User: The target is the manganese transport regulator from Thermoprotei: MVRKRCEEYLEAIYGMIVSGENPGIRKLARVLGVKPSSVVEYLRKMCEQGYIIYEQGGKINLTARGFRIAQEICRRHKLIKDFLIEIGVPEEIAEKDACYIEHGIHEVTLAKLEEFLEKKFLRTK

The starting nanobody, numbered sequentially rather than by an antibody scheme, is: QVQLQESGGGLVQAGGSLRLSCAASGNKIRWEFDGWYRQAPGKEREFVAAILNEKYKVYADSVKGRFTISRDNAKNTVYLQMNSLKPEDTAVYYCASISGIYWGQGTQVTVSS

Predicted starting complex, target first:
Amino acid sequence: MVRKRCEEYLEAIYGMIVSGENPGIRKLARVLGVKPSSVVEYLRKMCEQGYIIYEQGGKINLTARGFRIAQEICRRHKLIKDFLIEIGVPEEIAEKDACYIEHGIHEVTLAKLEEFLEKKFLRTK
Amino acid sequence: QVQLQESGGGLVQAGGSLRLSCAASGNKIRWEFDGWYRQAPGKEREFVAAILNEKYKVYADSVKGRFTISRDNAKNTVYLQMNSLKPEDTAVYYCASISGIYWGQGTQVTVSS
């Protein structure tokens, strides 16, 4: 429950960092579809809980705990997207659907998707 | 596709140092984090460190201040400098790239008392 919202923030922060952007209050509000005041309040809670830290100049960075969660979400995203593409979903739609599914899918389902891809694709060692 | 090869593991006395290397070949997605994980016998694999660039490095609390991650872009290689090693650092160390989807085979690090 609380984890889903936290995951959405962590994924957004991670995505901005990976794309070469610095996460900021207004950018996060736009991407997450919420008011800037909501972002400020939620980031403060995330900082208290050890998911993020504020660095010099107001830069937002991930802690090891926050990074691990963001990385797991990215793993889920790729698994789901690869599965959707394999069954014939166009890449753009597979990307959008993976974004919807990655926060609500159960681990047993992900394990079965991974099994399917391993049998069919013969994953790179 | 990315292929990863670890090296630099070995046996070392407590308080000693080791430098692990992870050579990557193939296409890498720009701005992806490269990282190190470790797994001790009977334990789950745990995060050690990750680097995107010199601005964005992440360390597990258990290694902060003792381990340093770095990258040599010319050699397409990621390094993990491990100082002040403790017996609890004993594990197989794996490098990973692209959100942990690509893994190396692992290199054994053993720290004796």
């Amino acid at each position: 429950m609380v984890r889903k919202r936290c995951e959405e923030y962590l994924e957004a922060i991670y995505g901005m960092i990976v794309s070469g952007e610095n996460p900021g209050i207004r950018k996060l509000a736009r991407v997450l579809g919420v008011k800037p005041s909501s972002v400020v309040e939620y980031l403060r809670k995330m900082c208290e809980q050890g998911y993020i830290i504020y660095e010099q100049g107001g830069k937002i960075n991930l802690t090891a705990r926050g990074f691990r969660i963001a990385q797991e979400i990215c793993r889920r995203h790729k698994l789901i997207k690869d599965f959707l593409i394999e069954i014939g979903v166009p890449e753009e739609i597979a990307e959008k659907d993976a974004c919807y599914i990655e926060h609500g899918i159960h681990e047993v389902t992900l394990a079965k998707l991974e099994e399917f891809l391993e049998k069919k694709f013969l994953r790179t060692k | 596709q990315v292929q990863l090869q670890e090296s630099g593991g070995g046996l070392v006395q407590a308080g000693g140092s080791l430098r692990l290397s992870c050579a990557a070949s193939g296409n890498k997605i720009r701005w992806e984090f490269d990282g190190w994980y470790r797994q001790a016998p009977g334990k789950e694999r745990e995060f050690v460190a990750a680097i995107l660039n010199e601005k964005y490095k992440v360390y597990a609390d258990s290694v902060k201040g003792r381990f340093t991650i770095s990258r040599d872009n010319a050699k397409n290689t990621v390094y993990l400098q491990m100082n002040s090693l403790k017996p609890e650092d004993t594990a197989v160390y794996y490098c990973a790239s692209i959100s942990g989807i690509y893994w190396g085979q692992g290199t054994q690090v053993t720290v004796s008392s």

Reply: The structures are predictions, and every verdict on binding is computed from their interfaces rather than measured.

User: The first step pairs Tyr56→Pro with Lys57→Leu in the binder's CDR2. Tyr56 rests against the target's Ile17 and Lys59 and hydrogen-bonds to Asn22, while Lys57 grazes Asn61. Does the pair strengthen binding?

Reply: No, predicted binding gets weaker, and the variant has no reliable placement. Proline removes the ring and hydroxyl and constrains the backbone, though either substitution could be responsible. The starting design remains the incumbent, replaced only by a variant that does better.

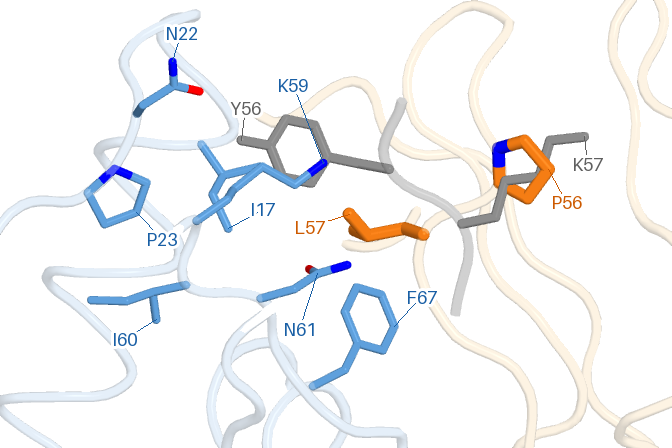
Tyr56→Pro and Lys57→Leu laid onto the earlier pose near target Ile17, Asn22, Lys59 and Asn61, with old side chains gray, new ones orange and target residues blue. Each close-up shows one of several predicted models, with close polar atoms joined by dashes; a bond that most other predictions lack is treated as absent in the text.

User: Val58, also in CDR2, sits against the target's Ala64 and Phe67. Assess whether Val58→Asn damages binding.

Reply: It does; modelled binding suffers, with no trustworthy pose. A polar amide probably suits that nonpolar patch poorly.

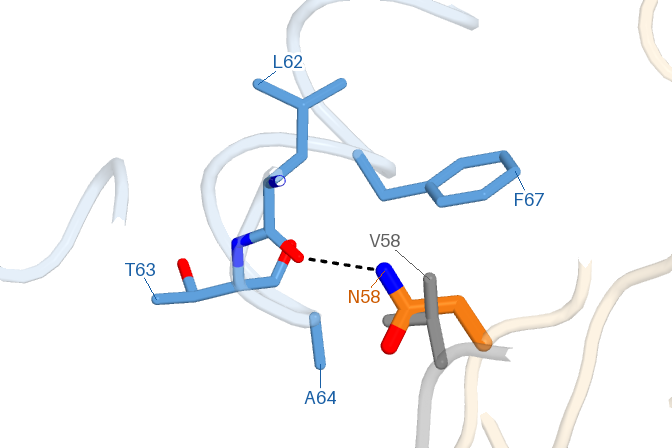
Val58→Asn beside target Ala64 and Phe67.

User: Ser99 in CDR3 only brushes the target's Gln71, Cys74 and Arg75. Is Ser99→Ala a favourable change?

Reply: No, it is predicted to be unfavourable, and the binding geometry becomes uncertain. Such faint contacts hardly explain this, though alanine gives up the hydroxyl without adding any reach.

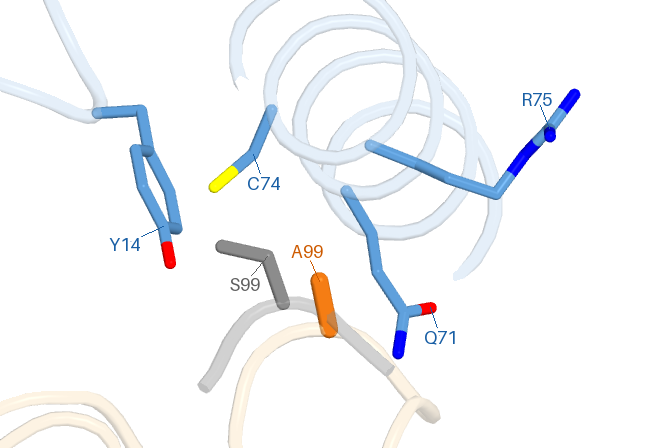
Ser99→Ala near target Gln71, Cys74 and Arg75.

User: Is Val58→Pro, at the binder's contact with target Ala64 and Phe67, worth pursuing?

Reply: No, it is expected to bind worse, and no dependable pose emerges. Proline is nonpolar, but it lacks a backbone NH and may distort the strand that presents this side chain.

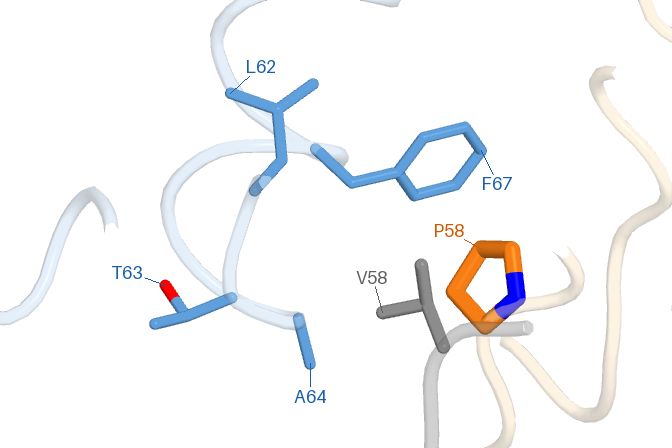
Val58→Pro next to target Leu62, Ala64 and Phe67.

User: Phe33 in CDR1 lies against the target's Tyr14, Ile17, Val18 and Phe67. Does Phe33→Glu strengthen the binder's hold?

Reply: Yes, it strengthens predicted binding and becomes the incumbent. Glu33 hydrogen-bonds to target Tyr14 and Gln71 while leaning on Phe67 and Gln71. The pose shifts: binder Leu52 gains Tyr14 and Phe67, Asn53 bonds to Ile17's backbone, and Tyr56 leaves Asn22 and Lys59. The carboxylate seems to satisfy polar groups that phenylalanine cannot, while leucine covers the hydrophobic surface.

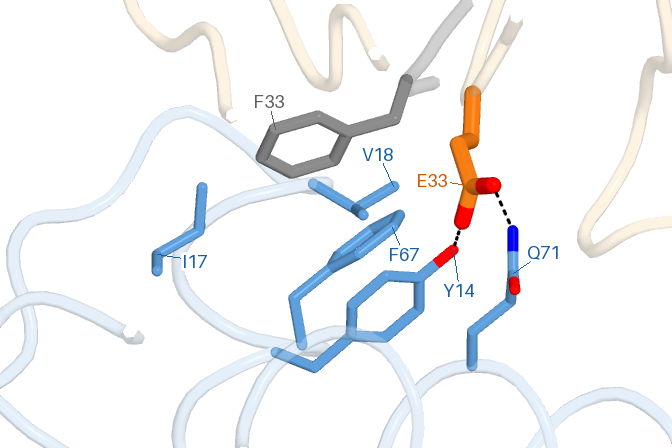
Phe33→Glu among target Tyr14, Ile17, Val18, Phe67 and Gln71.

User: Binder Tyr56 now touches target Ile17 and Asn61, hydrogen-bonding to Asn61 and the backbone of Leu62. Does Tyr56→Leu damage binding?

Reply: It does; computed binding suffers badly, and the complex has no convincing arrangement. Leucine cannot make those side-chain hydrogen bonds, and its shape may also fit poorly.

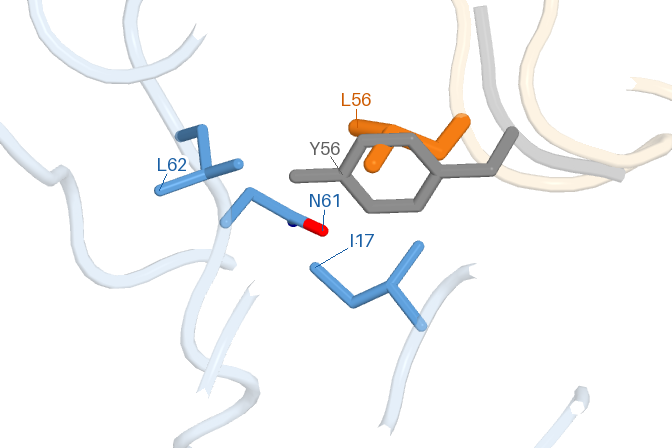
Tyr56→Leu near target Ile17, Asn61 and Leu62.

User: Would Tyr56→Met be favourable at that same contact with target Ile17, Asn61 and Leu62?

Reply: No, the prediction is unfavourable. Methionine lies against all of those residues but loses the hydrogen bonds. Its flexibility may let it fit better than leucine, without matching tyrosine.

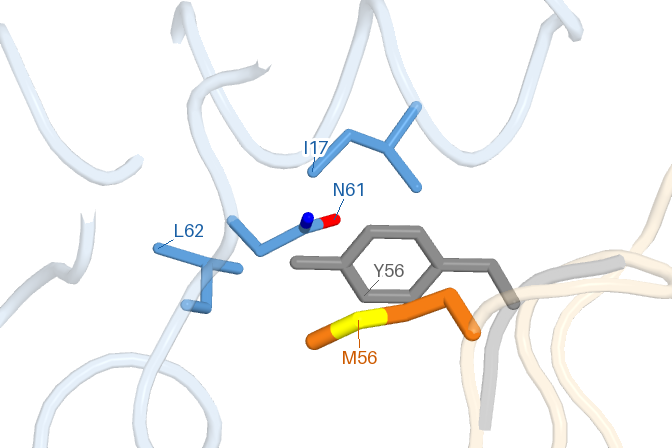
Tyr56→Met alongside target Ile17, Asn61 and Leu62.

User: Asn53 in CDR2 hydrogen-bonds to the backbone of target Ile17. Is the Asn53→Leu variant worth pursuing?

Reply: No, it is predicted to bind far worse, with no credible pose. The bonding amide is gone, but the larger problem may be fitting a bulky nonpolar group so close to the target's backbone.

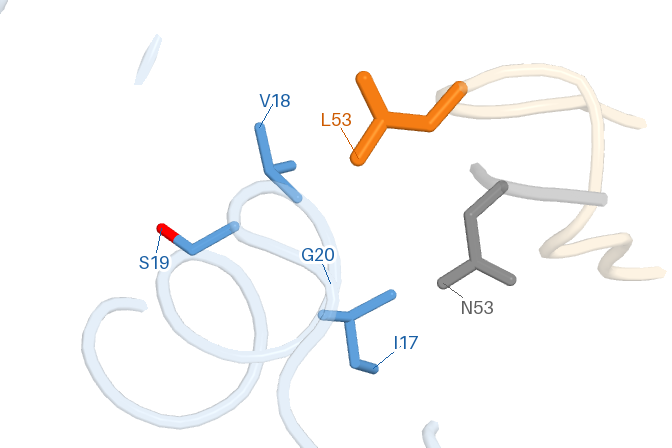
Asn53→Leu by target Ile17, Val18, Ser19 and Gly20.

User: Binder Glu33 bonds to target Tyr14 and Gln71, and Val58 contacts Ala64 and Phe67. Does Glu33→Pro with Val58→Ser strengthen binding?

Reply: No, modelled binding gets much weaker, and the binder cannot be placed with confidence. The pair removes both a hydrogen-bonding carboxylate and a nonpolar contact, so the blame cannot be divided.

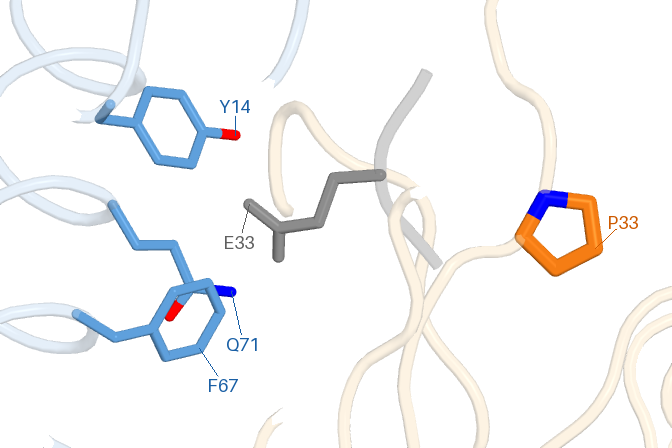
Glu33→Pro, with the variant laid onto the earlier pose, near target Tyr14, Phe67 and Gln71.

User: Leu52 in CDR2 nestles among the target's Tyr14, Ile17, Val18 and Phe67. Assess whether Leu52→Trp harms binding.

Reply: It does; predicted binding falls sharply, leaving the pose in doubt. The indole is probably too large for a space that leucine already fills.

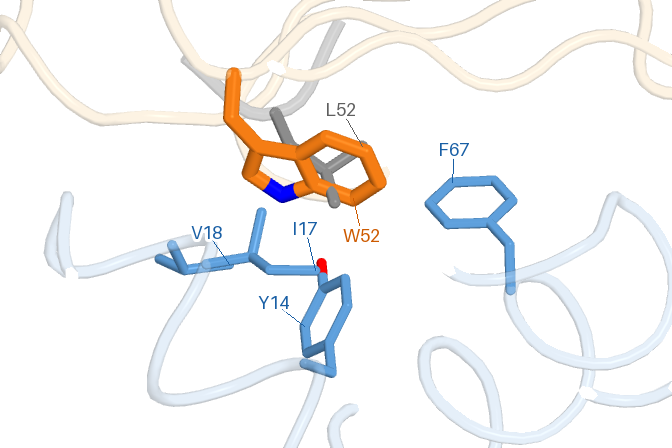
Leu52→Trp amid target Tyr14, Ile17, Val18 and Phe67.

User: In the incumbent, binder Ser99 hydrogen-bonds to target Tyr14 and touches Arg75. Is Ser99→Leu favourable?

Reply: Yes, the prediction is favourable, and Leu99 joins Glu33 in the incumbent. It gives up the hydrogen bond but contacts target Tyr14, Cys74, Arg75 and Lys78. Arginine and lysine have long hydrocarbon stems, so leucine plausibly buries surface that serine and alanine are too short to cover.

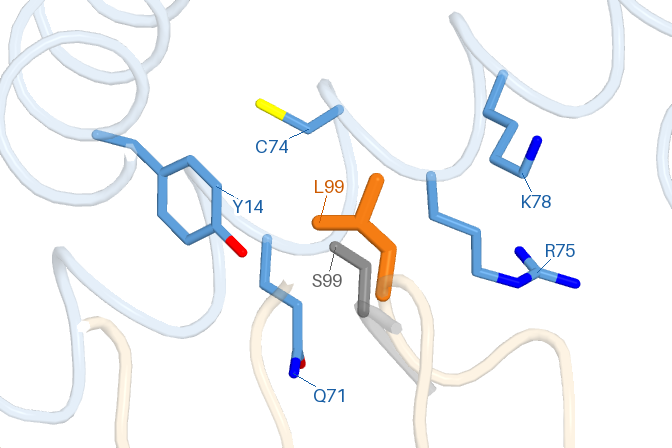
Ser99→Leu facing target Tyr14, Cys74, Arg75 and Lys78.

User: Binder Leu52 still meets target Tyr14, Ile17, Val18 and Phe67. Is Leu52→Phe worth pursuing?

Reply: No, it is expected to bind much worse. Phenylalanine keeps the same neighbours and binder Phe47 gains target Ala64, but binder Asn53 loses its bond to Ile17. The contacts explain little of so large a drop; as with tryptophan, crowding is a reasonable guess.

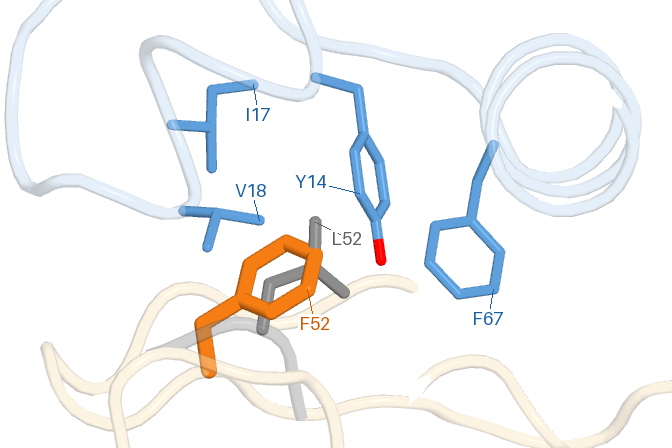
Leu52→Phe against target Tyr14, Ile17, Val18 and Phe67.

User: Ile101 in CDR3 rests on the target's Arg75, Lys78 and Leu79. Does Ile101→Tyr strengthen the hold?

Reply: No, predicted binding stays roughly where it was, so Ile101 stays. Tyrosine keeps target Leu79, reaches Phe121 and hydrogen-bonds to Asp82, but leaves Arg75 and Lys78. Binder Ile98 meanwhile trades Lys78 for Gln71 and Arg75. Gains and losses appear to cancel.

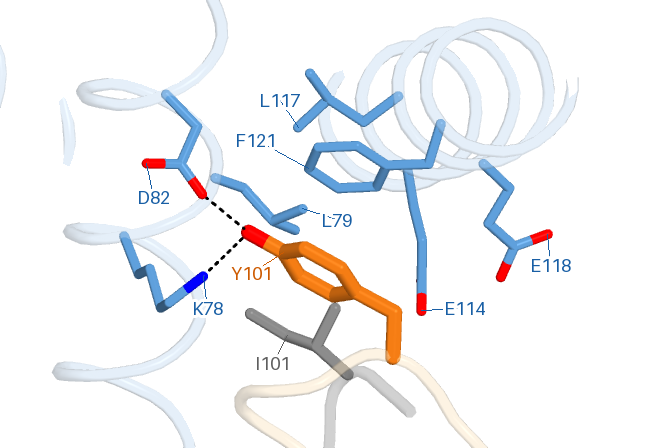
Ile101→Tyr near target Lys78, Leu79, Asp82 and Phe121.

User: Binder Asn53 bonds to target Ile17's backbone, while Tyr56 touches Ile17 and bonds to Asn61 and Leu62. Does Asn53→Val with Tyr56→Val damage binding?

Reply: It doesn't; modelled binding is stable, though the incumbent stands. Val53 meets target Val18 and Val56 keeps Ile17. Elsewhere, binder Phe47 gains Ala64 and Ile101 loses Leu79. The lost hydrogen bonds therefore seem dispensable in this combination. Compact valines may fit where leucines do not, or one substitution may offset the other.

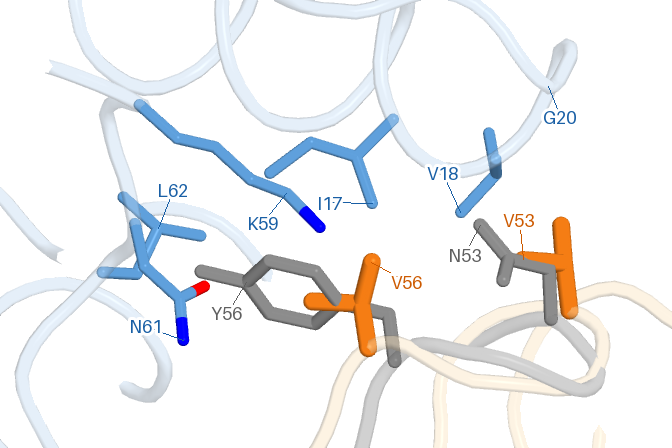
Asn53→Val and Tyr56→Val around target Ile17, Val18, Asn61 and Leu62.

User: Is Asn53→Gly, at the binder residue that bonds to target Ile17's backbone, a favourable change?

Reply: Yes, it is computed to be favourable and enters the incumbent. Gly53 merely skims target Val18, while binder Phe47 gains Ala64 and Ile101 loses Leu79. Those contacts don't explain the improvement. Glycine may relieve crowding or loop strain, consistent with leucine faring poorly here.

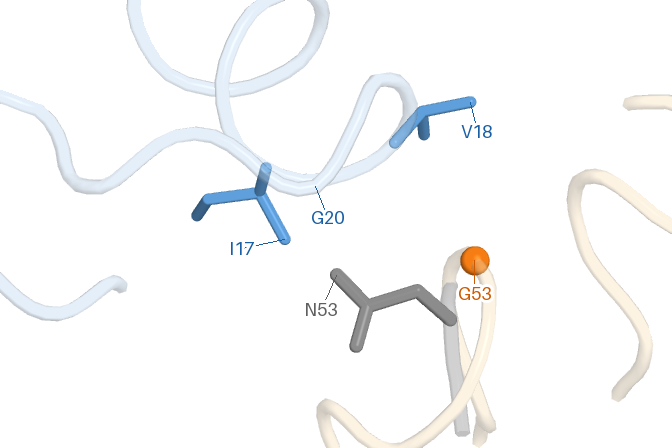
Asn53→Gly close to target Ile17, Val18 and Gly20.

User: Glu32 in CDR1 touches target Val18, and binder Leu99 contacts Tyr14, Cys74, Arg75 and Lys78. Is Glu32→Lys with Leu99→Tyr worth pursuing?

Reply: Not for binding; the prediction is essentially unchanged, and neither is kept. Lys32 only grazes target Val18, Tyr99 retains leucine's partners, and binder Ile101 regains Leu79. Position 99 apparently has room for a ring, although the pairing could hide opposing effects.

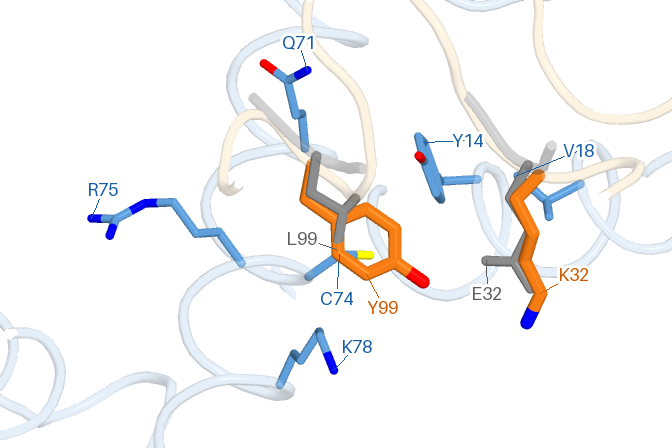
Glu32→Lys and Leu99→Tyr near target Tyr14, Val18, Cys74, Arg75 and Lys78.

User: Binder Ile101 currently leans on target Arg75 and Lys78. Does Ile101→Val strengthen binding?

Reply: No, predicted binding weakens. Valine makes no lasting contact, binder Leu99 swaps target Lys78 for Gln71, and binder Gln1 loses Phe121. One carbon shorter, valine seems unable to reach the helix.

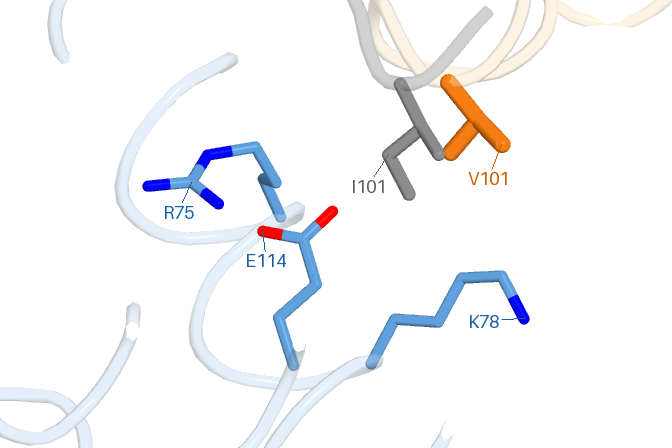
Ile101→Val opposite target Arg75, Lys78 and Glu114.

User: Trp31 in CDR1 has no consistent contact with the target. Assess whether Trp31→Ile damages binding.

Reply: It doesn't; computed binding holds steady, and the incumbent keeps Trp31. Isoleucine just brushes target Tyr14, while binder Gln1 loses Phe121 and Ile101 loses Arg75. Position 31 looks peripheral.

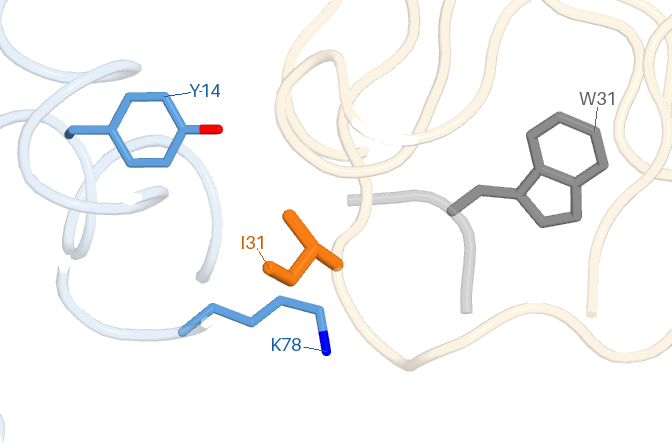
Trp31→Ile, with the old binder laid onto the new pose, near target Tyr14 and Lys78.

User: In CDR3, Ile98 touches target Lys78, and Ile101 touches Arg75 and Lys78. Is Ile98→Asp with Ile101→Phe favourable?

Reply: Yes, the pair is predicted to be favourable and is kept. Asp98 has no stable contact, while Phe101 covers target Arg75, Lys78 and Leu79. Binder Leu99 trades Lys78 for Gln71, and the backbones of Leu99 and Gly100 hydrogen-bond to Arg75. The loop may sit better against the helix, but neither substitution can be credited alone.

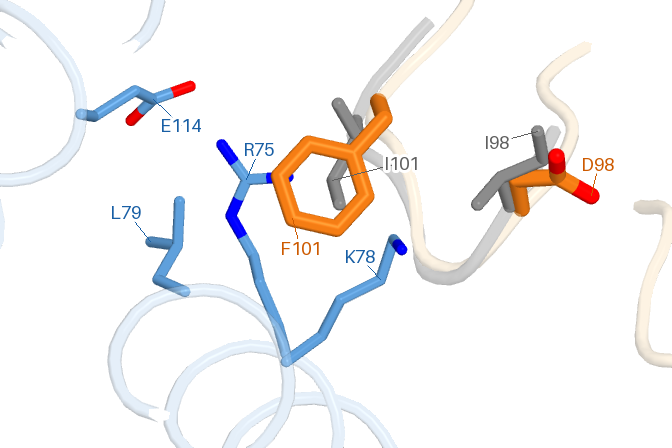
Ile98→Asp and Ile101→Phe beside target Arg75, Lys78 and Leu79.

User: Which design is best overall?

Reply: The one carrying Phe33→Glu, Asn53→Gly, Ile98→Asp, Ser99→Leu and Ile101→Phe. It is predicted to bind far better than the start, with a confidently modelled interface.

Its sequence is: QVQLQESGGGLVQAGGSLRLSCAASGNKIRWEEDGWYRQAPGKEREFVAAILGEKYKVYADSVKGRFTISRDNAKNTVYLQMNSLKPEDTAVYYCASDLGFYWGQGTQVTVSS

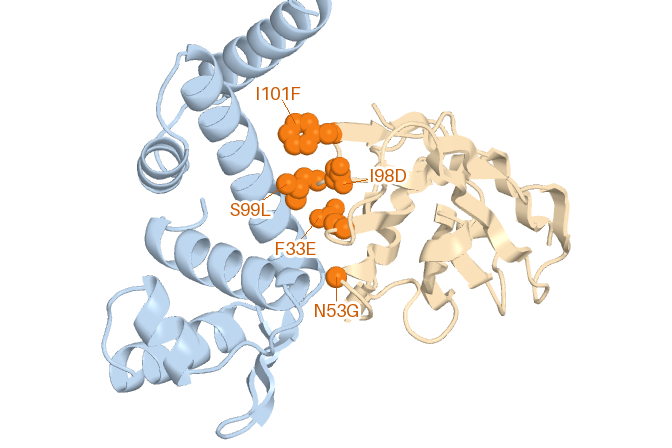
The whole final complex, with the target pale blue, the binder pale orange and side chains that differ from the start as orange spheres.

User: What does this target want from a binder?

Reply: The predictions favour snug nonpolar contacts around target Phe67, supplied by binder Phe47, Ala50, Leu52 and Val58, with Leu52 also reaching target Tyr14 and Ile17. Beside these, they favour polar partners: binder Glu33 for target Tyr14 and Gln71, and framework Tyr37 for Arg68 and Gln71. The framework residues and Ala50 are never varied, so their roles rest on contacts alone.

In CDR2, glycine does best at 53, and tyrosine at 56, bonding to target Asn61 and Leu62, beats leucine or methionine. In CDR3, the models prefer substantial hydrophobic side chains along the target's Cys74 to Leu79 stretch: leucine at 99, and phenylalanine at 101 as tested with Asp98.

They argue against aromatic bulk at binder position 52, leucine at 53, asparagine or proline at 58, and shortened side chains at 99 or 101.